Engineer: An arginine on a target loop sits where both helices and the strand of our 63-residue minibinder converge. The target is a bacteriocin transport accessory protein from Bacilli, possibly a single domain of it.

Target sequence: MGIIKGNIETGGIKELHAKRLVSLLKSNKKYYLYIGFQECPYCRDFSETLREFSSNANLPIYYFNLNSGNSKLNESDKKFIEKVLNESVNLRGTPTFLKIEKKKIIAKFEGSQTTIRDLNDIN

Starting binder: QPFSREAIRRAIAILLFLDDASEEEKRAARQVFVDYTARHLREPRAVRYRERGGREPVDISLA

Analyst: The structures and binding effects discussed here are all computed predictions, not measurements. Every mutation is in the binder, and each variant is made from, and compared with, the running best.

Engineer: Tell me if A46I with I60V compromises binding.

Analyst: It doesn't; predicted binding strengthens, and this becomes the running best. On the binder's strand, I46 keeps alanine's contact with target F109 and also reaches D118. In the tail, V60 stays against target L25, V84 and I105 but loses I100. Fuller packing by I46 may explain the gain, though neither mutation is tested alone.

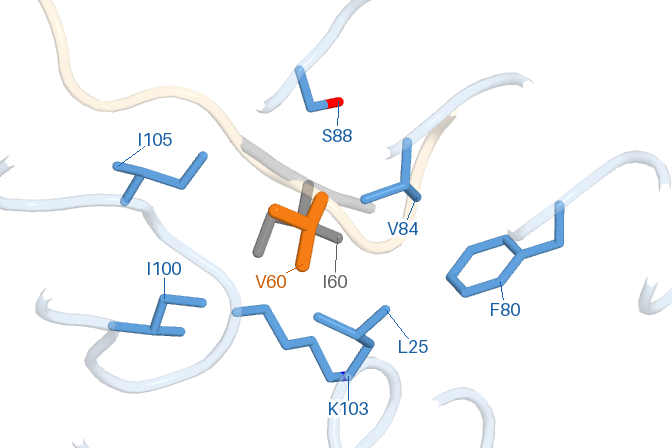
I60V near target L25, V84, I100 and I105, with the old side chain gray, the new one orange and target residues blue. These views use one predicted model apiece and draw its polar contacts as dashes; the description keeps to bonds found in a majority of the models.

Engineer: Do H40N and V47I tend to improve or spoil binding?

Analyst: Neither, in the predictions, so the running best stands. Position 40, in the binder's second helix, has no lasting target contact as either residue. Position 47 bonds to target K108 through the backbone, which isoleucine does as readily as valine.

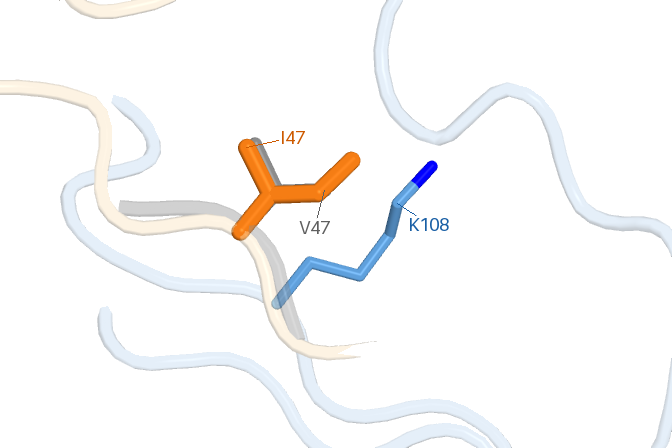
V47I beside target K108.

Engineer: True or false: L16S with S61Y strengthens binding.

Analyst: False; modelled binding gets weaker. L16, in the binder's first helix, rests against the hydrophobic target residues F64 and L66, whereas serine touches E82 instead. In the tail, Y61 adds target K26 and F80 to the K103 contact. Giving up the leucine's hydrophobic packing plausibly costs more than any gain there.

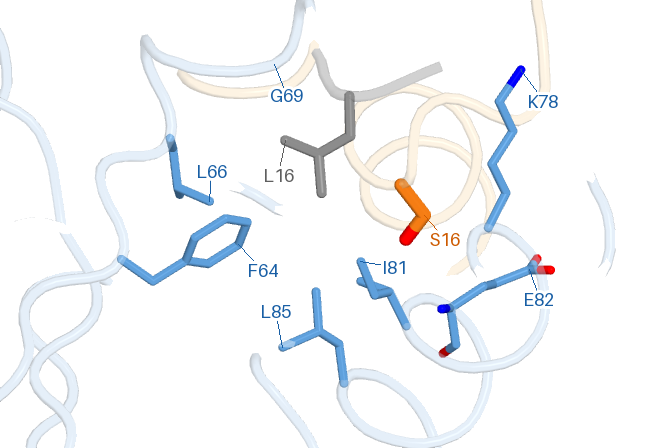
L16S near target F64, L66 and E82.

Engineer: Summarise the binding consequence of V34I with V47I.

Analyst: Essentially unaltered predicted binding, so the pair is not adopted. In the second helix, I34 covers the same target patch as valine: F37, C40, P41 and Y42. I47 keeps the backbone bond to target K108. The extra methyl groups seem to fit without adding much.

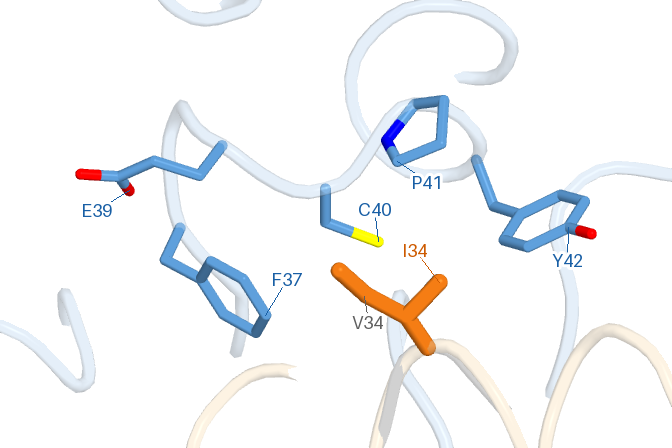
V34I against target F37, C40, P41 and Y42.

Engineer: Tell me if R30E with I46E compromises binding.

Analyst: Yes, predicted binding is compromised. E30, in the second helix, still touches target F37 and hydrogen-bonds to N67, but no longer packs against that asparagine. E46 loses target F109 and D118. Target E39 and D118 could repel the new carboxylates, although the two effects can't be separated.

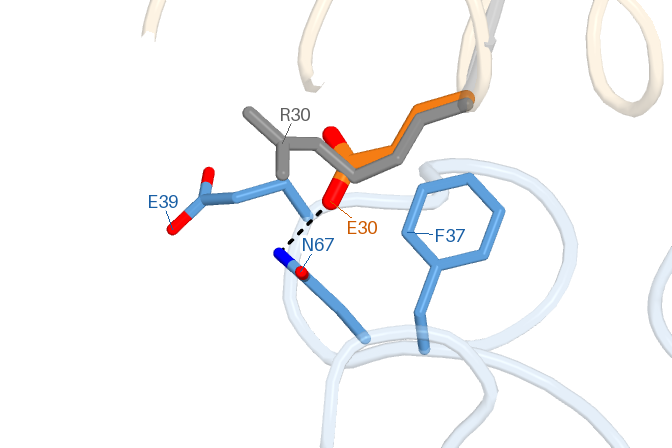
R30E near target F37, E39 and N67.

Engineer: Does pairing I8L with L16F improve binding or spoil it?

Analyst: It is predicted to spoil it. In the first helix, L8 lies against target R92 as isoleucine does. F16 keeps target F64 and L66 and adds I81 and L85, yet binder R5 loses packing with target N86 and N90, and binder R9 loses its salt bridge to target E82. The changed side chains may seat the helix less well.

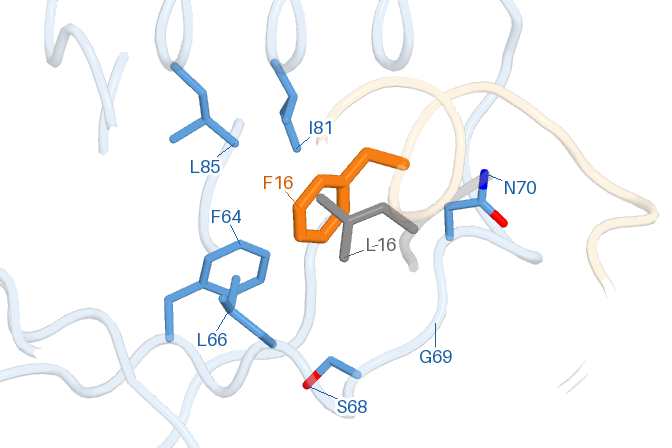
L16F among target F64, L66, N70, I81 and L85.

Engineer: True or false: I8W, L41I and V47Y together strengthen binding.

Analyst: False; computed binding weakens. W8 adds a hydrogen bond to the backbone of target R92, and Y47 adds packing against target K108. But in the loop before the binder's strand, I41 leaves target E110 and G111 for Y42, and binder R9's salt bridge to target E82 disappears. Those losses may outweigh the aromatic contacts.

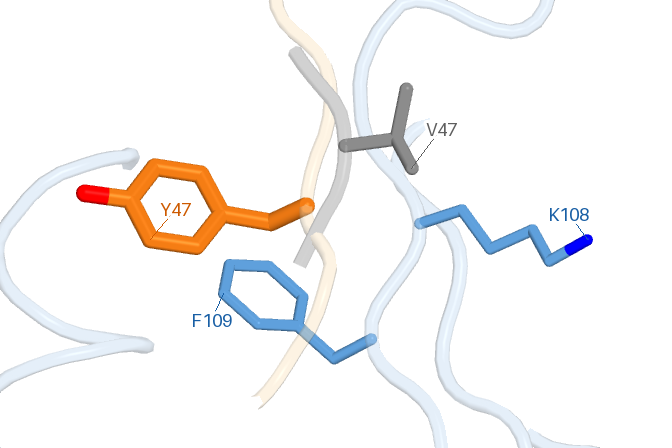
V47Y beside target K108 and F109.

Engineer: Summarise what R9N with S61L does to binding.

Analyst: Reduced binding is predicted. N9, in the first helix, still touches target N86, but a neutral amide cannot replace arginine's salt bridge to target E82. L61 reaches target K26 and F80, as tyrosine does. The lost charge pair is a likely cause, though a larger residue at 61 could also contribute.

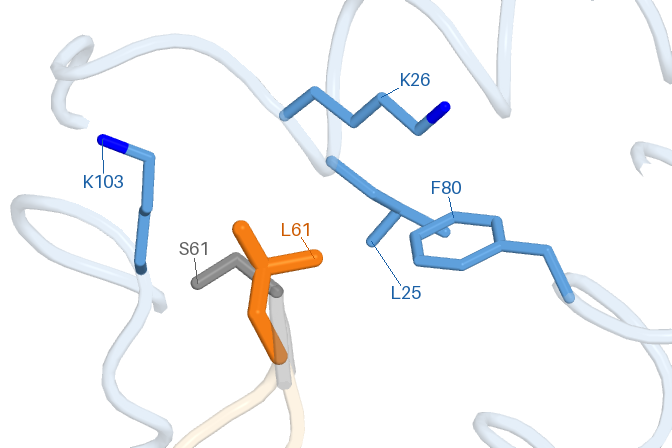
S61L near target K26, F80 and K103.

Engineer: Tell me if V34K with I46Y compromises binding.

Analyst: Yes, modelled binding suffers. K34 brings a charge to a largely nonpolar patch and loses target Y42. Y46 finds no stable partner, and binder Y49 loses its backbone bond to target I106. The ring may be too bulky for the strand to lie properly, but either mutation could be responsible.

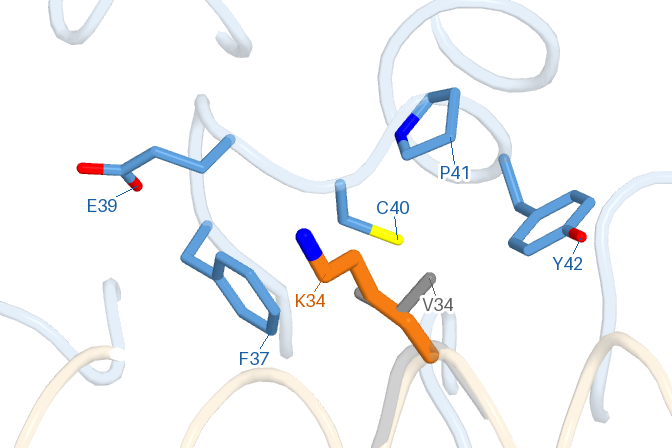
V34K near target F37, C40, P41 and Y42.

Engineer: Do V34I, V47I and V58P together tend to improve or spoil binding?

Analyst: They improve predicted binding, and all three join the running best. I34 and I47 keep the valines' contacts, and in the tail P58 retains packing with target S88 and I105 and the backbone bond to I105. Since the other two mutations make little difference without it, V58P appears decisive in this combination. Its contacts don't show why; proline may stiffen the tail in its bound shape.

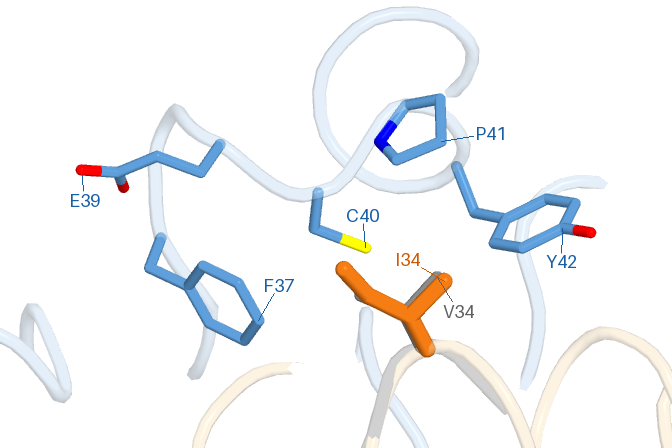
V34I beside target F37, C40, P41 and Y42.

Engineer: True or false: I12L with Y36A strengthens binding.

Analyst: False; predicted binding gets far weaker. Y36, in the second helix, hydrogen-bonds to target R92 and lies against R92 and G93, while alanine only grazes the arginine. L12, in the first helix, keeps target L85 and L91 and adds L66. The missing tyrosine is the likelier cause, though binder R5 also loses packing.

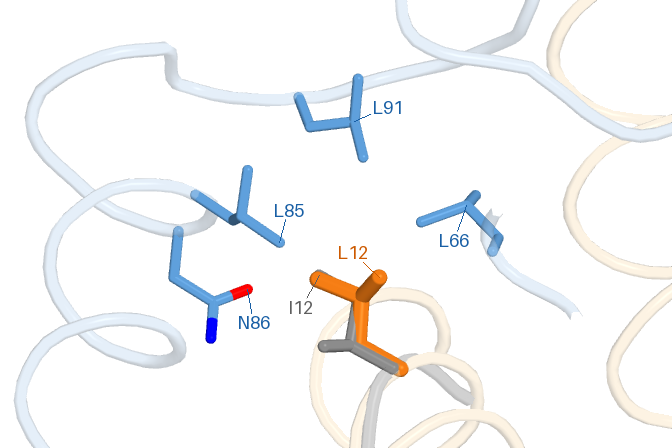
I12L among target L66, L85, N86 and L91.

Engineer: Summarise the effect of F33M, Y36A and L41F on binding.

Analyst: Reduced binding, as modelled. In the second helix, M33 keeps target F37 and L91 but loses L66, R92 and T94, and A36 again hardly reaches the arginine. F41 spreads onto target R92, G93 and T94, and binder H40 now bonds to that arginine's backbone. These may partly make up for the missing rings.

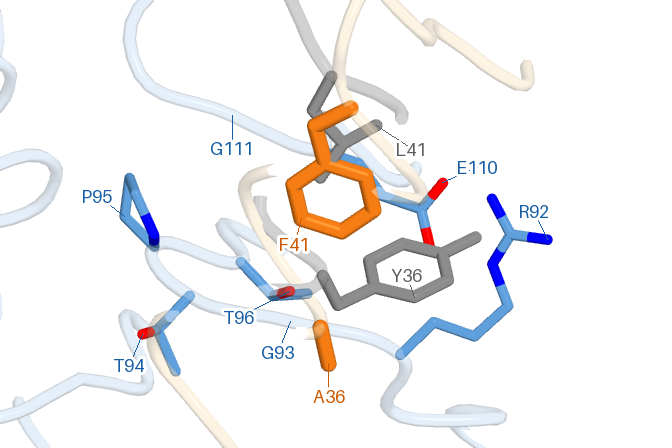
L41F and Y36A near target R92, G93, T94, E110 and G111.

Engineer: Tell me if L16F, R48S and L62Y compromise binding.

Analyst: Yes, severely, according to the predictions. On the strand, S48 gives up arginine's packing against target I122. In the tail, Y62 packs against target K83 and hydrogen-bonds to E87. F16 again gains target I81 and L85 while binder R5 loses packing. A disturbed helix and a less supported strand may combine here.

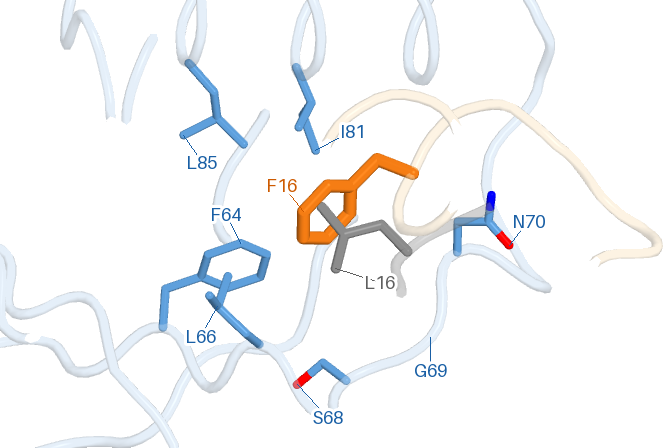
L16F near target F64, L66, I81 and L85.

Engineer: Do L15G, F33I and R42Q improve binding or spoil it?

Analyst: They are predicted to spoil it badly. G15 loses the packing against target L66, and glycine may also destabilise the first helix. I33 holds target F37 and T94 but loses L66, L91 and R92; like methionine, it covers less than the ring does. Binder loop position 42 only brushes the target either way.

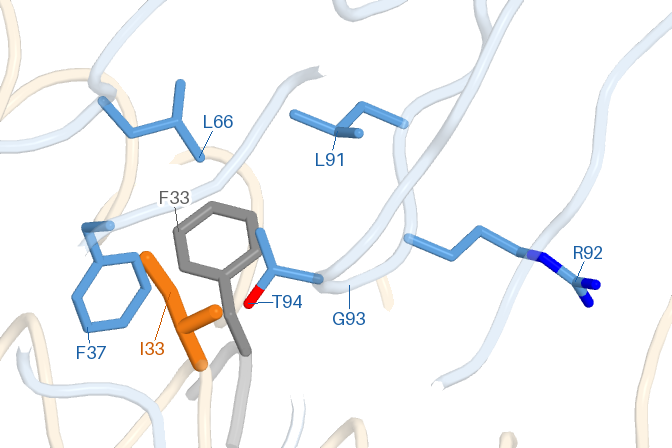
F33I among target F37, L66, L91, R92 and T94.

Engineer: True or false: I46V, P57Y and D59Q strengthen binding.

Analyst: False; computed binding falls sharply. V46 touches target F109 but, like alanine, misses D118. In the tail, Y57 loses proline's contact with target K104. Q59 still touches that lysine but loses the salt bridge to it and the backbone bond to target S88. Both strand and tail may be less well anchored.

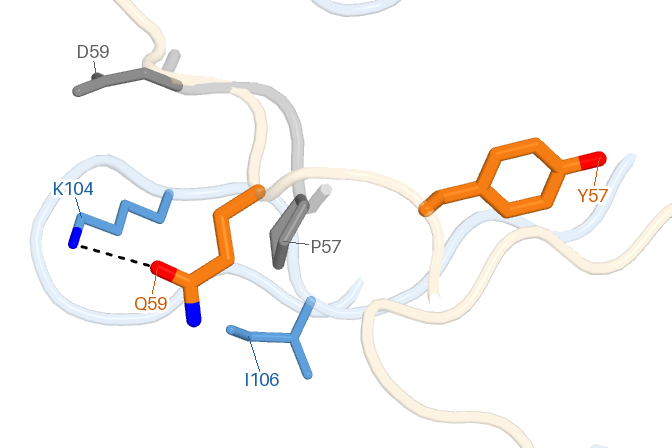
D59Q and P57Y near target K104 and I106, with the old binder laid onto the new pose.

Engineer: Summarise the binding consequence of V60L with L62D.

Analyst: Predicted binding is about the same, so the running best stands. L60 keeps valine's contacts and adds target V84, while D62 gains a backbone hydrogen bond to target K83. Binder D59 loses its salt bridge to target K104, which may offset those gains.

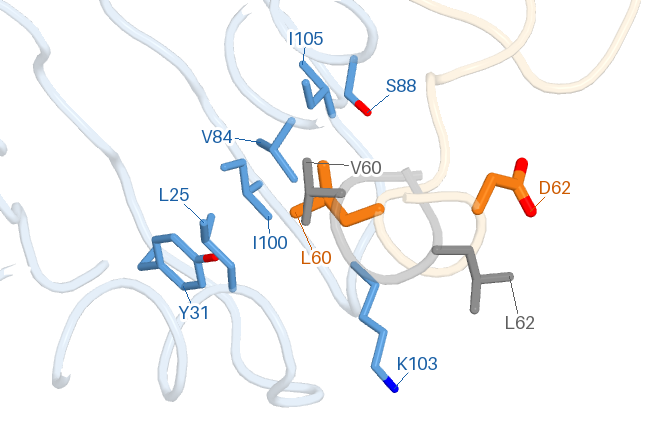
V60L and L62D near target L25, V84, I100, K103 and I105.

Engineer: Which design is best overall?

Analyst: The one carrying V34I, A46I, V47I, V58P and I60V. It is predicted to bind far better than the start, and its interface is modelled with confidence.

Final binder: QPFSREAIRRAIAILLFLDDASEEEKRAARQVFIDYTARHLREPRIIRYRERGGREPPDVSLA

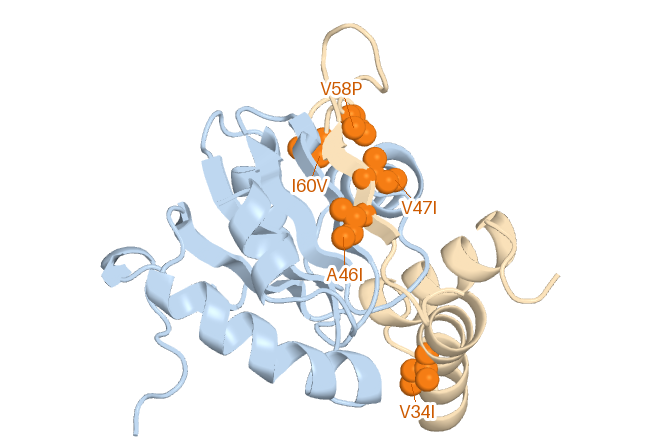
The final complex, with the target pale blue, the binder pale orange and side chains that differ from the start as orange spheres.

Engineer: What does this target want from a binder?

Analyst: The mutations come in groups, so preferences at single positions are inferences. On the second helix, the predictions favor aromatic F33 and Y36 around target R92, valine or isoleucine at 34, and arginine at 30. On the first, they favor aliphatic residues at 12, 15 and 16 over target F64, L66, L85 and L91, with binder R5 near target N86 and N90 and binder R9 paired with target E82.

Along the strand, they favor backbone pairing with target I106, K108 and E110, with isoleucine at 46 and arginine at 48. In the tail, they favor prolines at 57 and 58, aspartate at 59 facing target K104, and an aliphatic residue at 60. They disfavor variants that remove the rings at 33 or 36, put serine or phenylalanine at 16, bring charge to 34 or 46, or gain contacts with bulky side chains while loosening existing ones.